The target was a STAS/SEC14 domain-containing protein from unclassified Betaproteobacteria.

Target sequence: MTFDLVWRKRGLVIHFKGVVDGKTLLSATYAVQSDKRFDELLYMVADYTDCSEFSASGIDLDQTIAMTIASSLTNAKFRLARVSTNPQVIAAADGYAAMPLNAFTVHTFPTLETAFEWLGVENL

Starting nanobody, numbered sequentially along its chain: QVQLQESGGGLVQAGGSLRLSCVASGRISSKAVFVWFRQAPGKERKFVAAINEGRSAYAESVKGRFTISRDNAKNTVHLQMNSLKPEDTAVYYCHSFLLGSIDSYWGKGTQVTVSS

Co-folded model of the target and the binder:
Amino acid sequence: MTFDLVWRKRGLVIHFKGVVDGKTLLSATYAVQSDKRFDELLYMVADYTDCSEFSASGIDLDQTIAMTIASSLTNAKFRLARVSTNPQVIAAADGYAAMPLNAFTVHTFPTLETAFEWLGVENL
Amino acid sequence: QVQLQESGGGLVQAGGSLRLSCVASGRISSKAVFVWFRQAPGKERKFVAAINEGRSAYAESVKGRFTISRDNAKNTVHLQMNSLKPEDTAVYYCHSFLLGSIDSYWGKGTQVTVSS
Repeated sequence: MTFDLVWRKRGLVIHFKGVVDGKTLLSATYAVQSDKRFDELLYMVADYTDCSEFSASGIDLDQTIAMTIASSLTNAKFRLARVSTNPQVIAAADGYAAMPLNAFTVHTFPTLETAFEWLGVENL
Repeated sequence: QVQLQESGGGLVQAGGSLRLSCVASGRISSKAVFVWFRQAPGKERKFVAAINEGRSAYAESVKGRFTISRDNAKNTVHLQMNSLKPEDTAVYYCHSFLLGSIDSYWGKGTQVTVSS
């Protein structure tokens, strides 16, 4: 597993580790969205701090983006924080988060501390 | 098994309009999500618009110009594209899936070319 899920009260932290490709993102998205706790989430943190390589592209990335946007159509209060200083991760997040105005809010932060501050929740 | 077929692409002058259709064959849930992506030559595929049972979302570059709509009786999703610009030139792909399912479907795409 190149990711770990840490479920909190109405929140989720995903810790990505090592090489993150499109299949990793898709697997993580599926694991999250098929869990019964998903419907009650108010926030999610995608933590790329320990990601050594980000190579997500192609149809798996497109599907991951589509699944994330779709969940925002059902939960407009849902907030997604991404934690990374990796330009490839930031570029993927920015191209994706640049729009839709009536979808949930997505922001990228350099550290977990700043992400949790934005979310208004306690750090692990 | 679900198959998606796009149609309605073509050549149009800047400022013109096109209406794309995506017809789903086979059994598809009314709760399925439909998404339009587009891919310009030499570029990565980009999100355009999405619709579920009752809500829609748009990329900022097309908001106010494009409208996604759905006709469940005909298993069809449309993309009305107005005020077209040369930047809208791309192959447009229809994508569908059910939230929380591993199954997803892609059409083969339809070419839209906007001349200046």

Every structure and every change in binding described here came from computation, and none was measured in an experiment.

## Positions 56, 58, 99 and 100

The first variant combined S56D, Y58K, L99I and G100L, and it was predicted to bind far worse than its parent, the starting design. In the parent's CDR3, Leu99 had rested against the target's Ser71, while the other three residues only grazed the target. The variant had no reliable modelled placement, so we could neither inspect new contacts nor single out a cause.

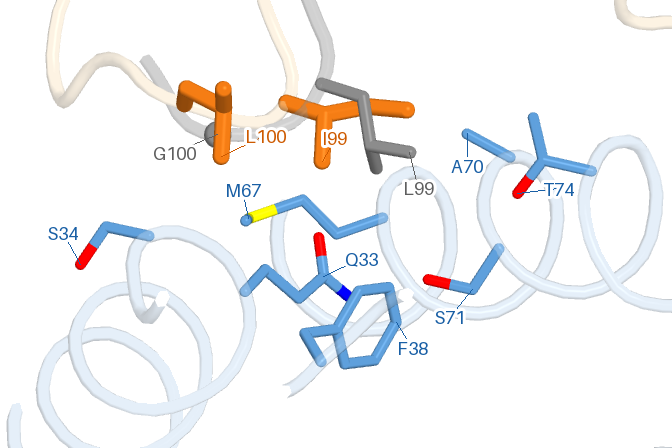
L99I and G100L near the target's Gln33, Ser34 and Ser71, with old side chains in gray, new ones in orange and target residues in blue. Throughout, dashed lines are the polar contacts of just the one model drawn; the text counts only contacts that most of the models share.

## CDR1 and CDR2 together

With V33I, A50F, R55G and S56T, predicted affinity fell sharply. The parent's Val33 had touched the target's Ala70, and its Arg55 had both leaned on the target's Leu73 and hydrogen-bonded to that residue's backbone. Glycine has no side chain to do either job, but with four substitutions and no trustworthy complex, that was only one possible cause.

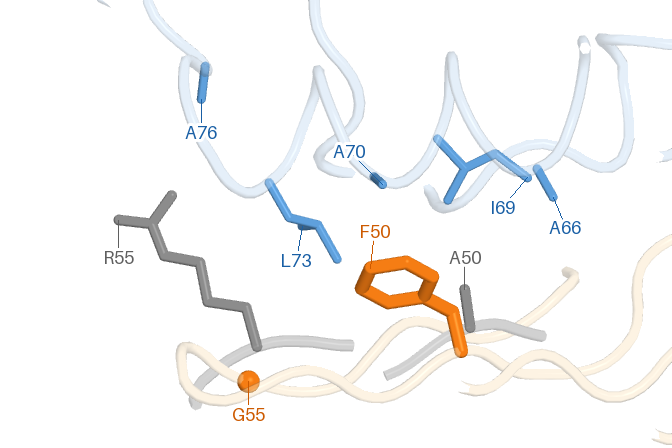
A50F and R55G beside the target's Ile69, Ala70 and Leu73.

## Alanine at 51

I51A ranked about the same, and the parent was kept. The nanobody's Ile51 had only brushed the target's Leu73, and alanine did likewise. The larger side chain apparently added little to this interface.

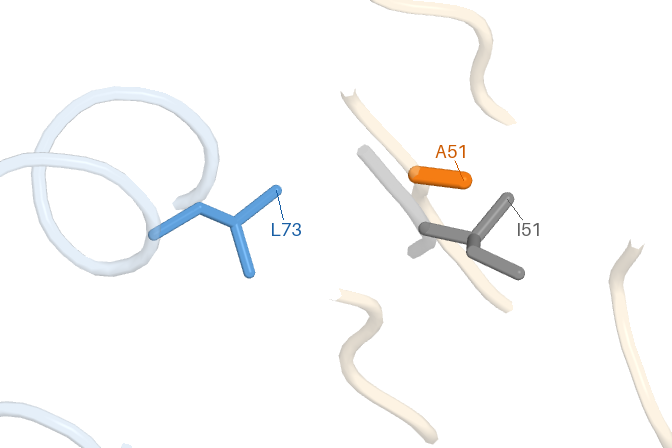
I51A next to the target's Leu73.

## Positions 52, 56, 95 and 104

Next came N52E, S56A, H95L and S104K, which together ranked worse. The nanobody's Asn52 had sat against the target's Leu73, whereas glutamate barely reached it, and Leu95 gave up histidine's contact with the target's Gln63. Lys104 touched Gln63 without serine's hydrogen bond. In the framework, Trp106 gained contact with Gln63, but Arg45 lost its salt bridge to the target's Asp62. Several small losses may have added up.

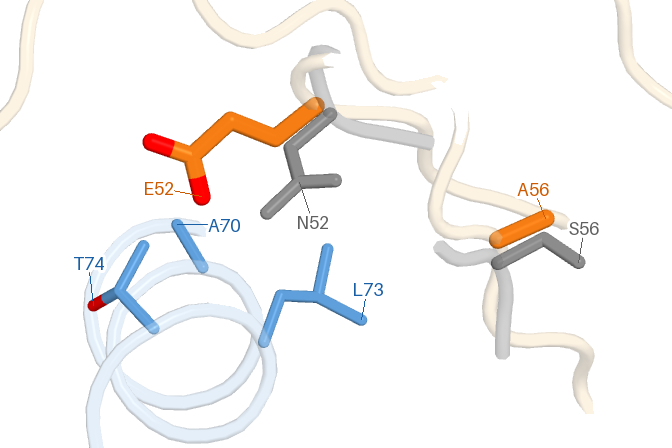
N52E and S56A with the target's Ala70, Leu73 and Thr74.

## Valine at 99

L99V left predicted affinity essentially unchanged and was not adopted. Leucine had contacted the target's Ser71, while valine lay against the target's Gln33 and Phe38. One set of contacts seemed to compensate for the other.

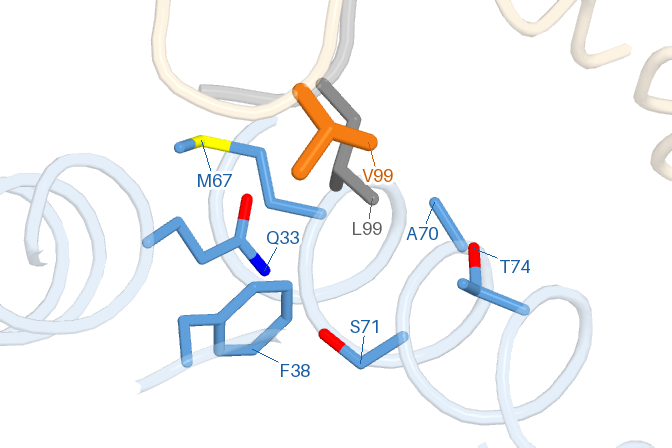
L99V among the target's Gln33, Phe38 and Ser71.

## Positions 50, 56, 58 and 101

The variant carrying A50R, S56V, Y58D and S101E was predicted to bind much worse. All four original residues had made only glancing contact, with the nanobody's Ala50 near the target's Ile69 and Leu73. A long, charged arginine might have suited that hydrophobic surface poorly, but no dependable complex emerged to test the idea.

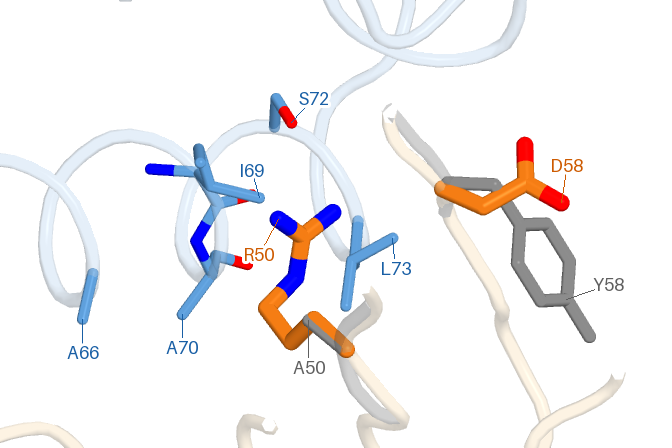
A50R and Y58D near the target's Ile69 and Leu73, with the variant laid onto the earlier design's pose.

## Isoleucine at 97

F97I ranked level with the parent, which stayed in place. Isoleucine covered the same target residues as phenylalanine: Ala66, Met67 and Ala70. This suggested that the patch needed hydrophobic bulk more than an aromatic ring. The salt bridge from the nanobody's Arg45 to the target's Asp62 disappeared too, at no evident net cost.

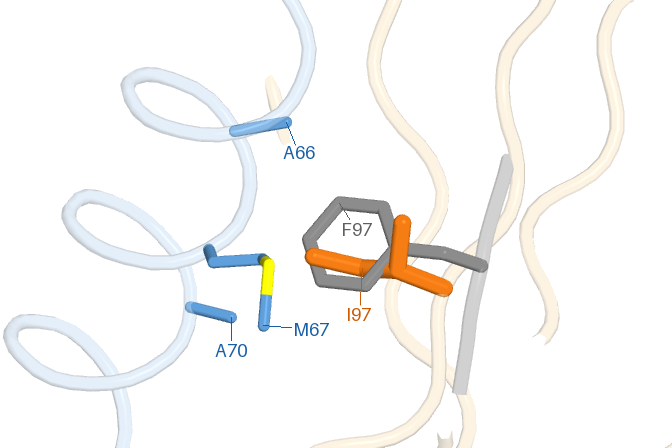
F97I against the target's Ala66, Met67 and Ala70.

## Valine at 100

G100V, on its own, sent predicted affinity steeply down. The parent's Gly100 had skimmed the target's Tyr30, Gln33 and Ser34, and the variant could not be placed with confidence. A branched, hydrophobic side chain may have been a poor match for those polar neighbours, or may have altered the loop's shape.

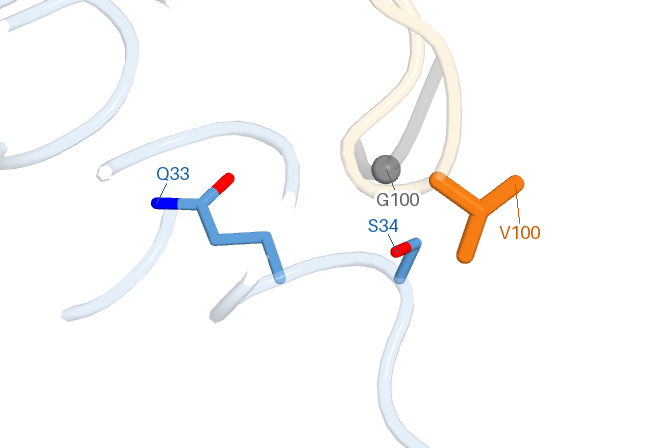
G100V beside the target's Gln33 and Ser34.

## Positions 50, 99, 100 and 102

A50S, L99F, G100L and I102F together ranked far worse. The parent's Leu99 and Ile102 had met the target's Ser71 and Tyr30, respectively, but the variant's position was too uncertain to show what the phenylalanines did. It also put a hydrophobic residue at 100, a plausible contributor given the valine result.

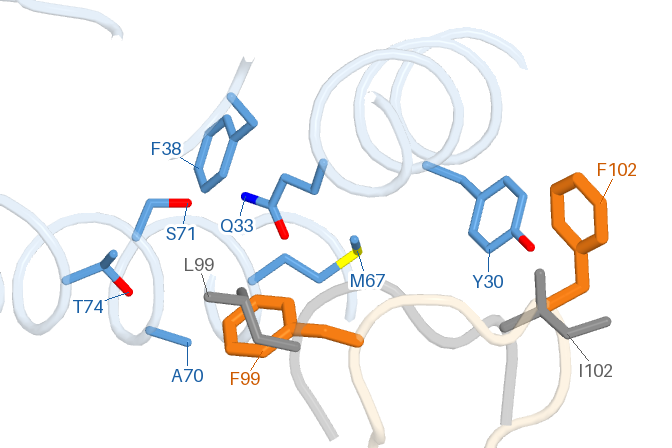
L99F and I102F with the target's Tyr30, Phe38 and Ser71.

## Arginine at 57

A57R was predicted to bind worse. Alanine had touched the target's Pro100, while arginine reached the target's Ile69 and Ala103 and hydrogen-bonded to Ser72, including its backbone. The nanobody's Ile102 also gained a backbone hydrogen bond to the target's Gln63, and Arg45 lost its salt bridge. Since F97I had tolerated that same loss, the contacts did not readily explain the decline.

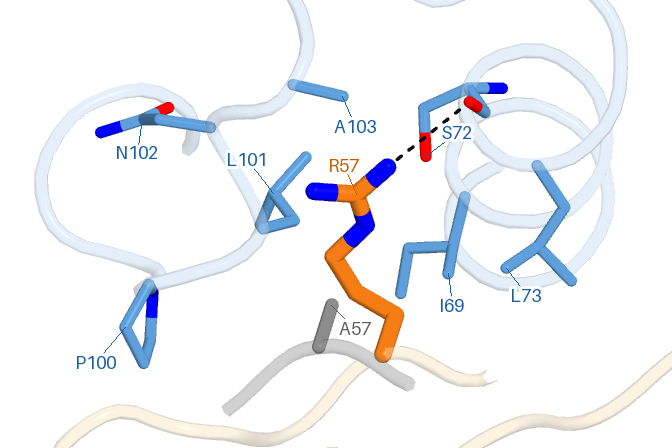
A57R among the target's Ile69, Ser72, Pro100 and Ala103.

## Positions 55, 58, 100 and 101

Predicted affinity dropped a long way with R55K, Y58H, G100L and S101Q, and no credible complex was obtained. Lysine kept the charge of the nanobody's Arg55, though it might not have reproduced the hydrogen bond to the target's Leu73 backbone. Leucine at 100 was again a suspect, although it had never been tested alone.

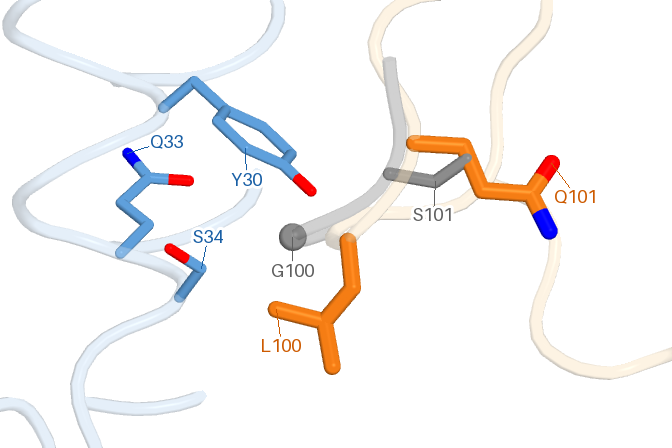
G100L and S101Q near the target's Tyr30, Gln33 and Ser34.

## Isoleucine at 52

N52I ranked better and became the new parent. Asparagine had contacted the target's Leu73, and isoleucine extended that contact to Thr74. The nanobody's Ala57 now settled against Leu73 as well. Because this was a single substitution, it earned the credit, probably by giving the target's leucine and the methyl group of its threonine a more hydrophobic partner.

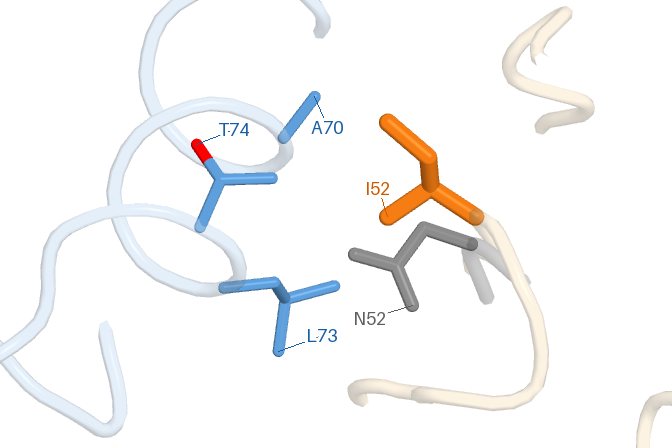
N52I with the target's Ala70, Leu73 and Thr74.

## Positions 56, 99, 100 and 104

When S56T, L99E, G100K and S104A were added, predicted affinity rose, and all four were carried forward. In this parent, Leu99 had lain against the target's Ala70 and Thr74. Glutamate kept the Thr74 contact and added a hydrogen bond to it, while Lys100 formed a salt bridge with the target's Asp39. Thr56 remained peripheral, and Ala104 gave up serine's hydrogen bond to the target's Gln63.

The new polar pairings were the likeliest source of the gain, though neither was isolated. Position 100 could evidently accept a side chain, here a flexible one with a charged partner in reach.

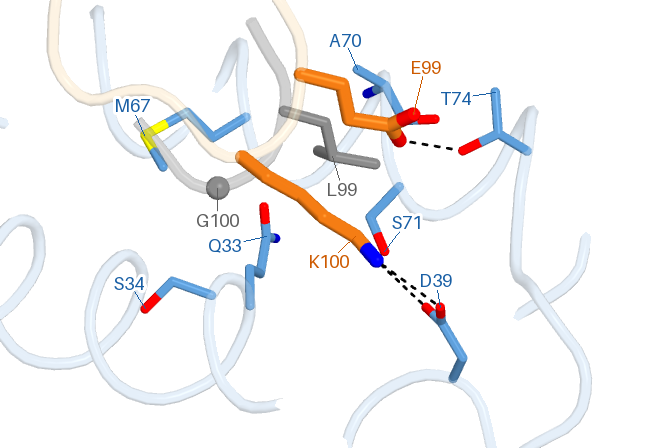
L99E and G100K near the target's Gln33, Asp39 and Thr74.

## Positions 101 to 104

The variant with S101Q, I102L, D103P and A104S was predicted to bind better, and it took over as parent. Ile102 had contacted the target's Tyr30, whereas leucine reached both Tyr30 and Leu26 and made a backbone hydrogen bond to the target's Gln63. Gln101 and Ser104 touched the target only lightly, and Pro103, like the aspartate before it, made no lasting contact. Leucine's fit was the visible gain, but proline may also have helped by stiffening the loop.

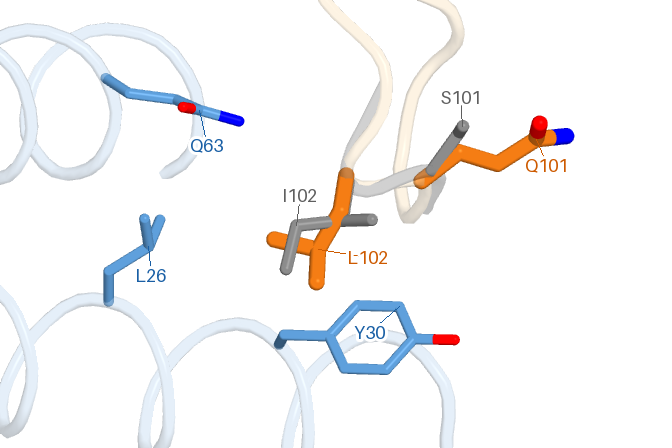
I102L and S101Q beside the target's Leu26, Tyr30 and Gln63.

## Positions 58, 97, 102 and 104

Y58R, F97M, L102M and S104I ranked far below the parent. They replaced two of its hydrophobic anchors: Phe97, over the target's Ala66, Met67 and Ala70, and Leu102, against the target's Leu26 and Tyr30. Flexible methionines may have held these surfaces less well, but without a reliable complex, the other two substitutions could not be excluded.

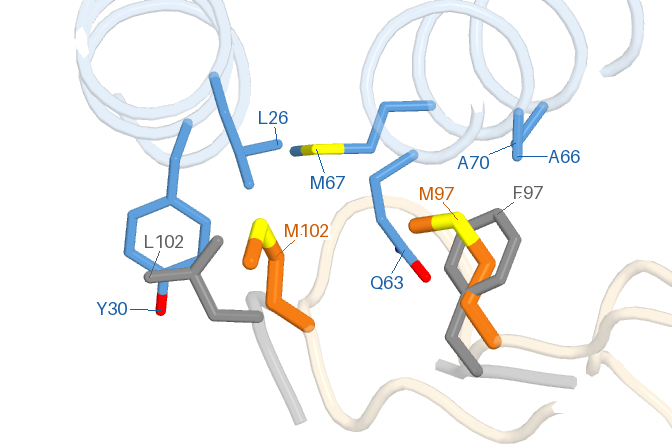
F97M and L102M with the target's Leu26, Tyr30, Ala66, Met67 and Ala70.

## Tyrosine at 95

With H95Y alone, predicted affinity fell. In this parent, histidine had only grazed the target's Gln63 and Ala66, and tyrosine pressed more fully against both. The added contact did not account for the result, though the larger ring may have been awkward to accommodate.

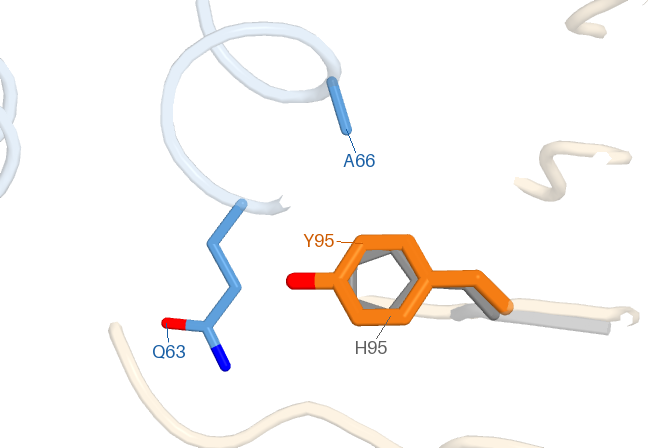
H95Y against the target's Gln63 and Ala66.

## Positions 56, 95, 99 and 102

T56Y, H95Y, E99S and L102T were together predicted to bind far worse. Ser99 lost glutamate's hold on the target's Thr74. Thr102 still met the target's Tyr30, but lost both the Leu26 contact and the backbone hydrogen bond to Gln63. Tyr56 stayed marginal, and Tyr95 sat as it had when tested alone. Shortening two CDR3 side chains probably compounded the cost of Tyr95.

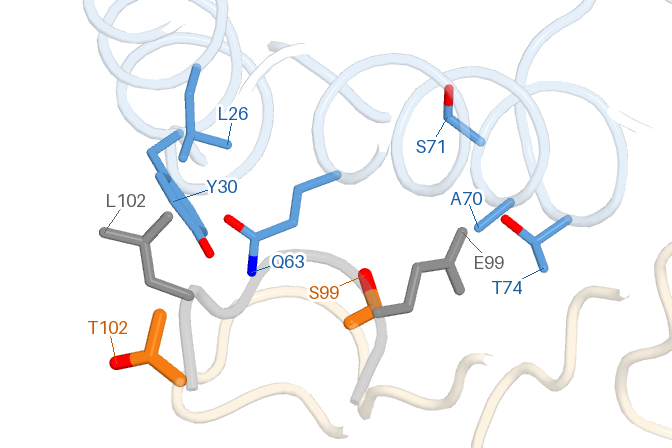
L102T and E99S with the target's Leu26, Tyr30, Gln63 and Thr74.

## Positions 33, 55, 57 and 102

The combination of V33F, R55A, A57L and L102I also ranked far worse. Phe33 and Leu57 spread over more of the target, including its Ile69 and Leu73, and the nanobody's Ser104 regained a hydrogen bond to the target's Gln63. However, Ala55 lost arginine's hydrogen bond to the Leu73 backbone, and Ile102 had no steady contact at all. Those losses may have outweighed the gains, or the bulkier residues may have shifted the fit.

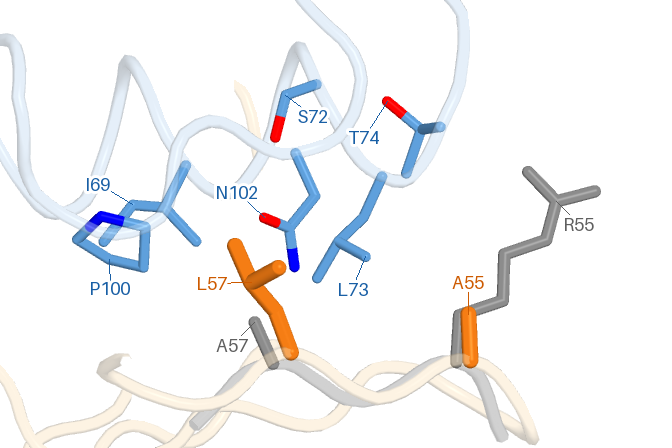
A57L and R55A near the target's Ile69, Leu73, Pro100 and Asn102.

## Positions 55, 56, 57 and 104

R55S, T56D, A57S and S104R lowered predicted affinity greatly. Both new serines still touched the target's Leu73, but the hydrogen bond from position 55 was gone. Asp56 made only faint contact, and Arg104 found no steady partner. The nanobody's Pro103 now met the target's Gln63 and Met67, while Leu102 lost its backbone hydrogen bond to Gln63. Weaker anchoring of both loops was a reasonable explanation, though no substitution could be blamed individually.

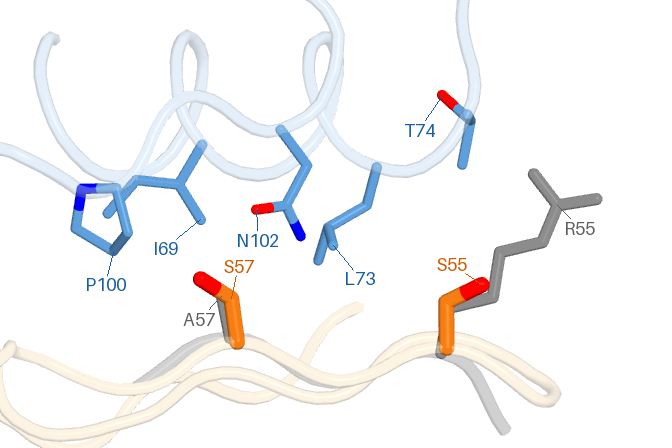
A57S and R55S around the target's Ile69, Leu73 and Thr74.

The best design overall was the variant that introduced Leu102. It carried N52I, S56T, L99E, G100K, S101Q, I102L and D103P, with position 104 back at its original serine. It ranked far better than the start, and its predicted interface was a confident one.

Final nanobody: QVQLQESGGGLVQAGGSLRLSCVASGRISSKAVFVWFRQAPGKERKFVAAIIEGRTAYAESVKGRFTISRDNAKNTVHLQMNSLKPEDTAVYYCHSFLEKQLPSYWGKGTQVTVSS

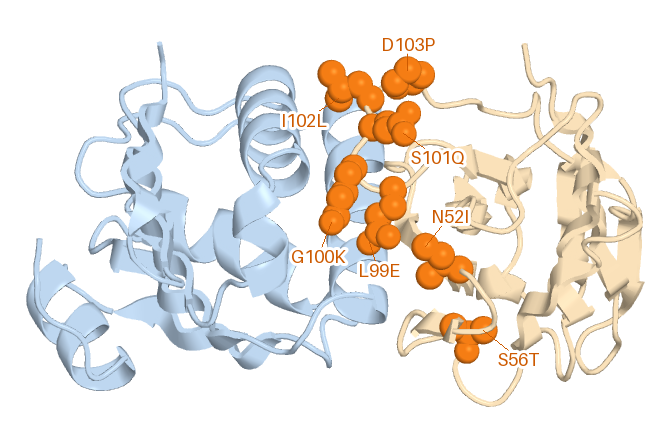
The whole final complex, with the target in pale blue, the binder in pale orange and side chains that differ from the start as orange spheres.

So what did this target want? The predictions favored hydrophobic cover along its helical surface from Ile59 to Thr74. The nanobody's Trp106 met Ile59 and Asp62, Phe37 met Asp62 and Ala66, Phe47 met Ile69 and Pro100, and Val33 met Ala70. Position 97 covered Ala66, Met67 and Ala70, with isoleucine serving as well as phenylalanine in the starting design. Isoleucine at 52, against Leu73 and Thr74, was the only gain traced to a single substitution. Leucine at 102 reached the target's Leu26 and Tyr30, with its backbone bonded to Gln63.

Around that core, the favored design had polar side chains with specific partners on the target: Arg55 with the Leu73 backbone, Glu99 with Thr74, Lys100 with Asp39, and Arg45 with Asp62.

The predictions argued against valine at 100, arginine at 57 and tyrosine at 95, each unfavorable alone. They also discouraged leucine at 100 and replacing Arg55 or Leu102, though that evidence came only from combined substitutions. Extra contact was not enough in itself, and the gains appeared to come from matching each side chain to the chemistry of the patch it faced.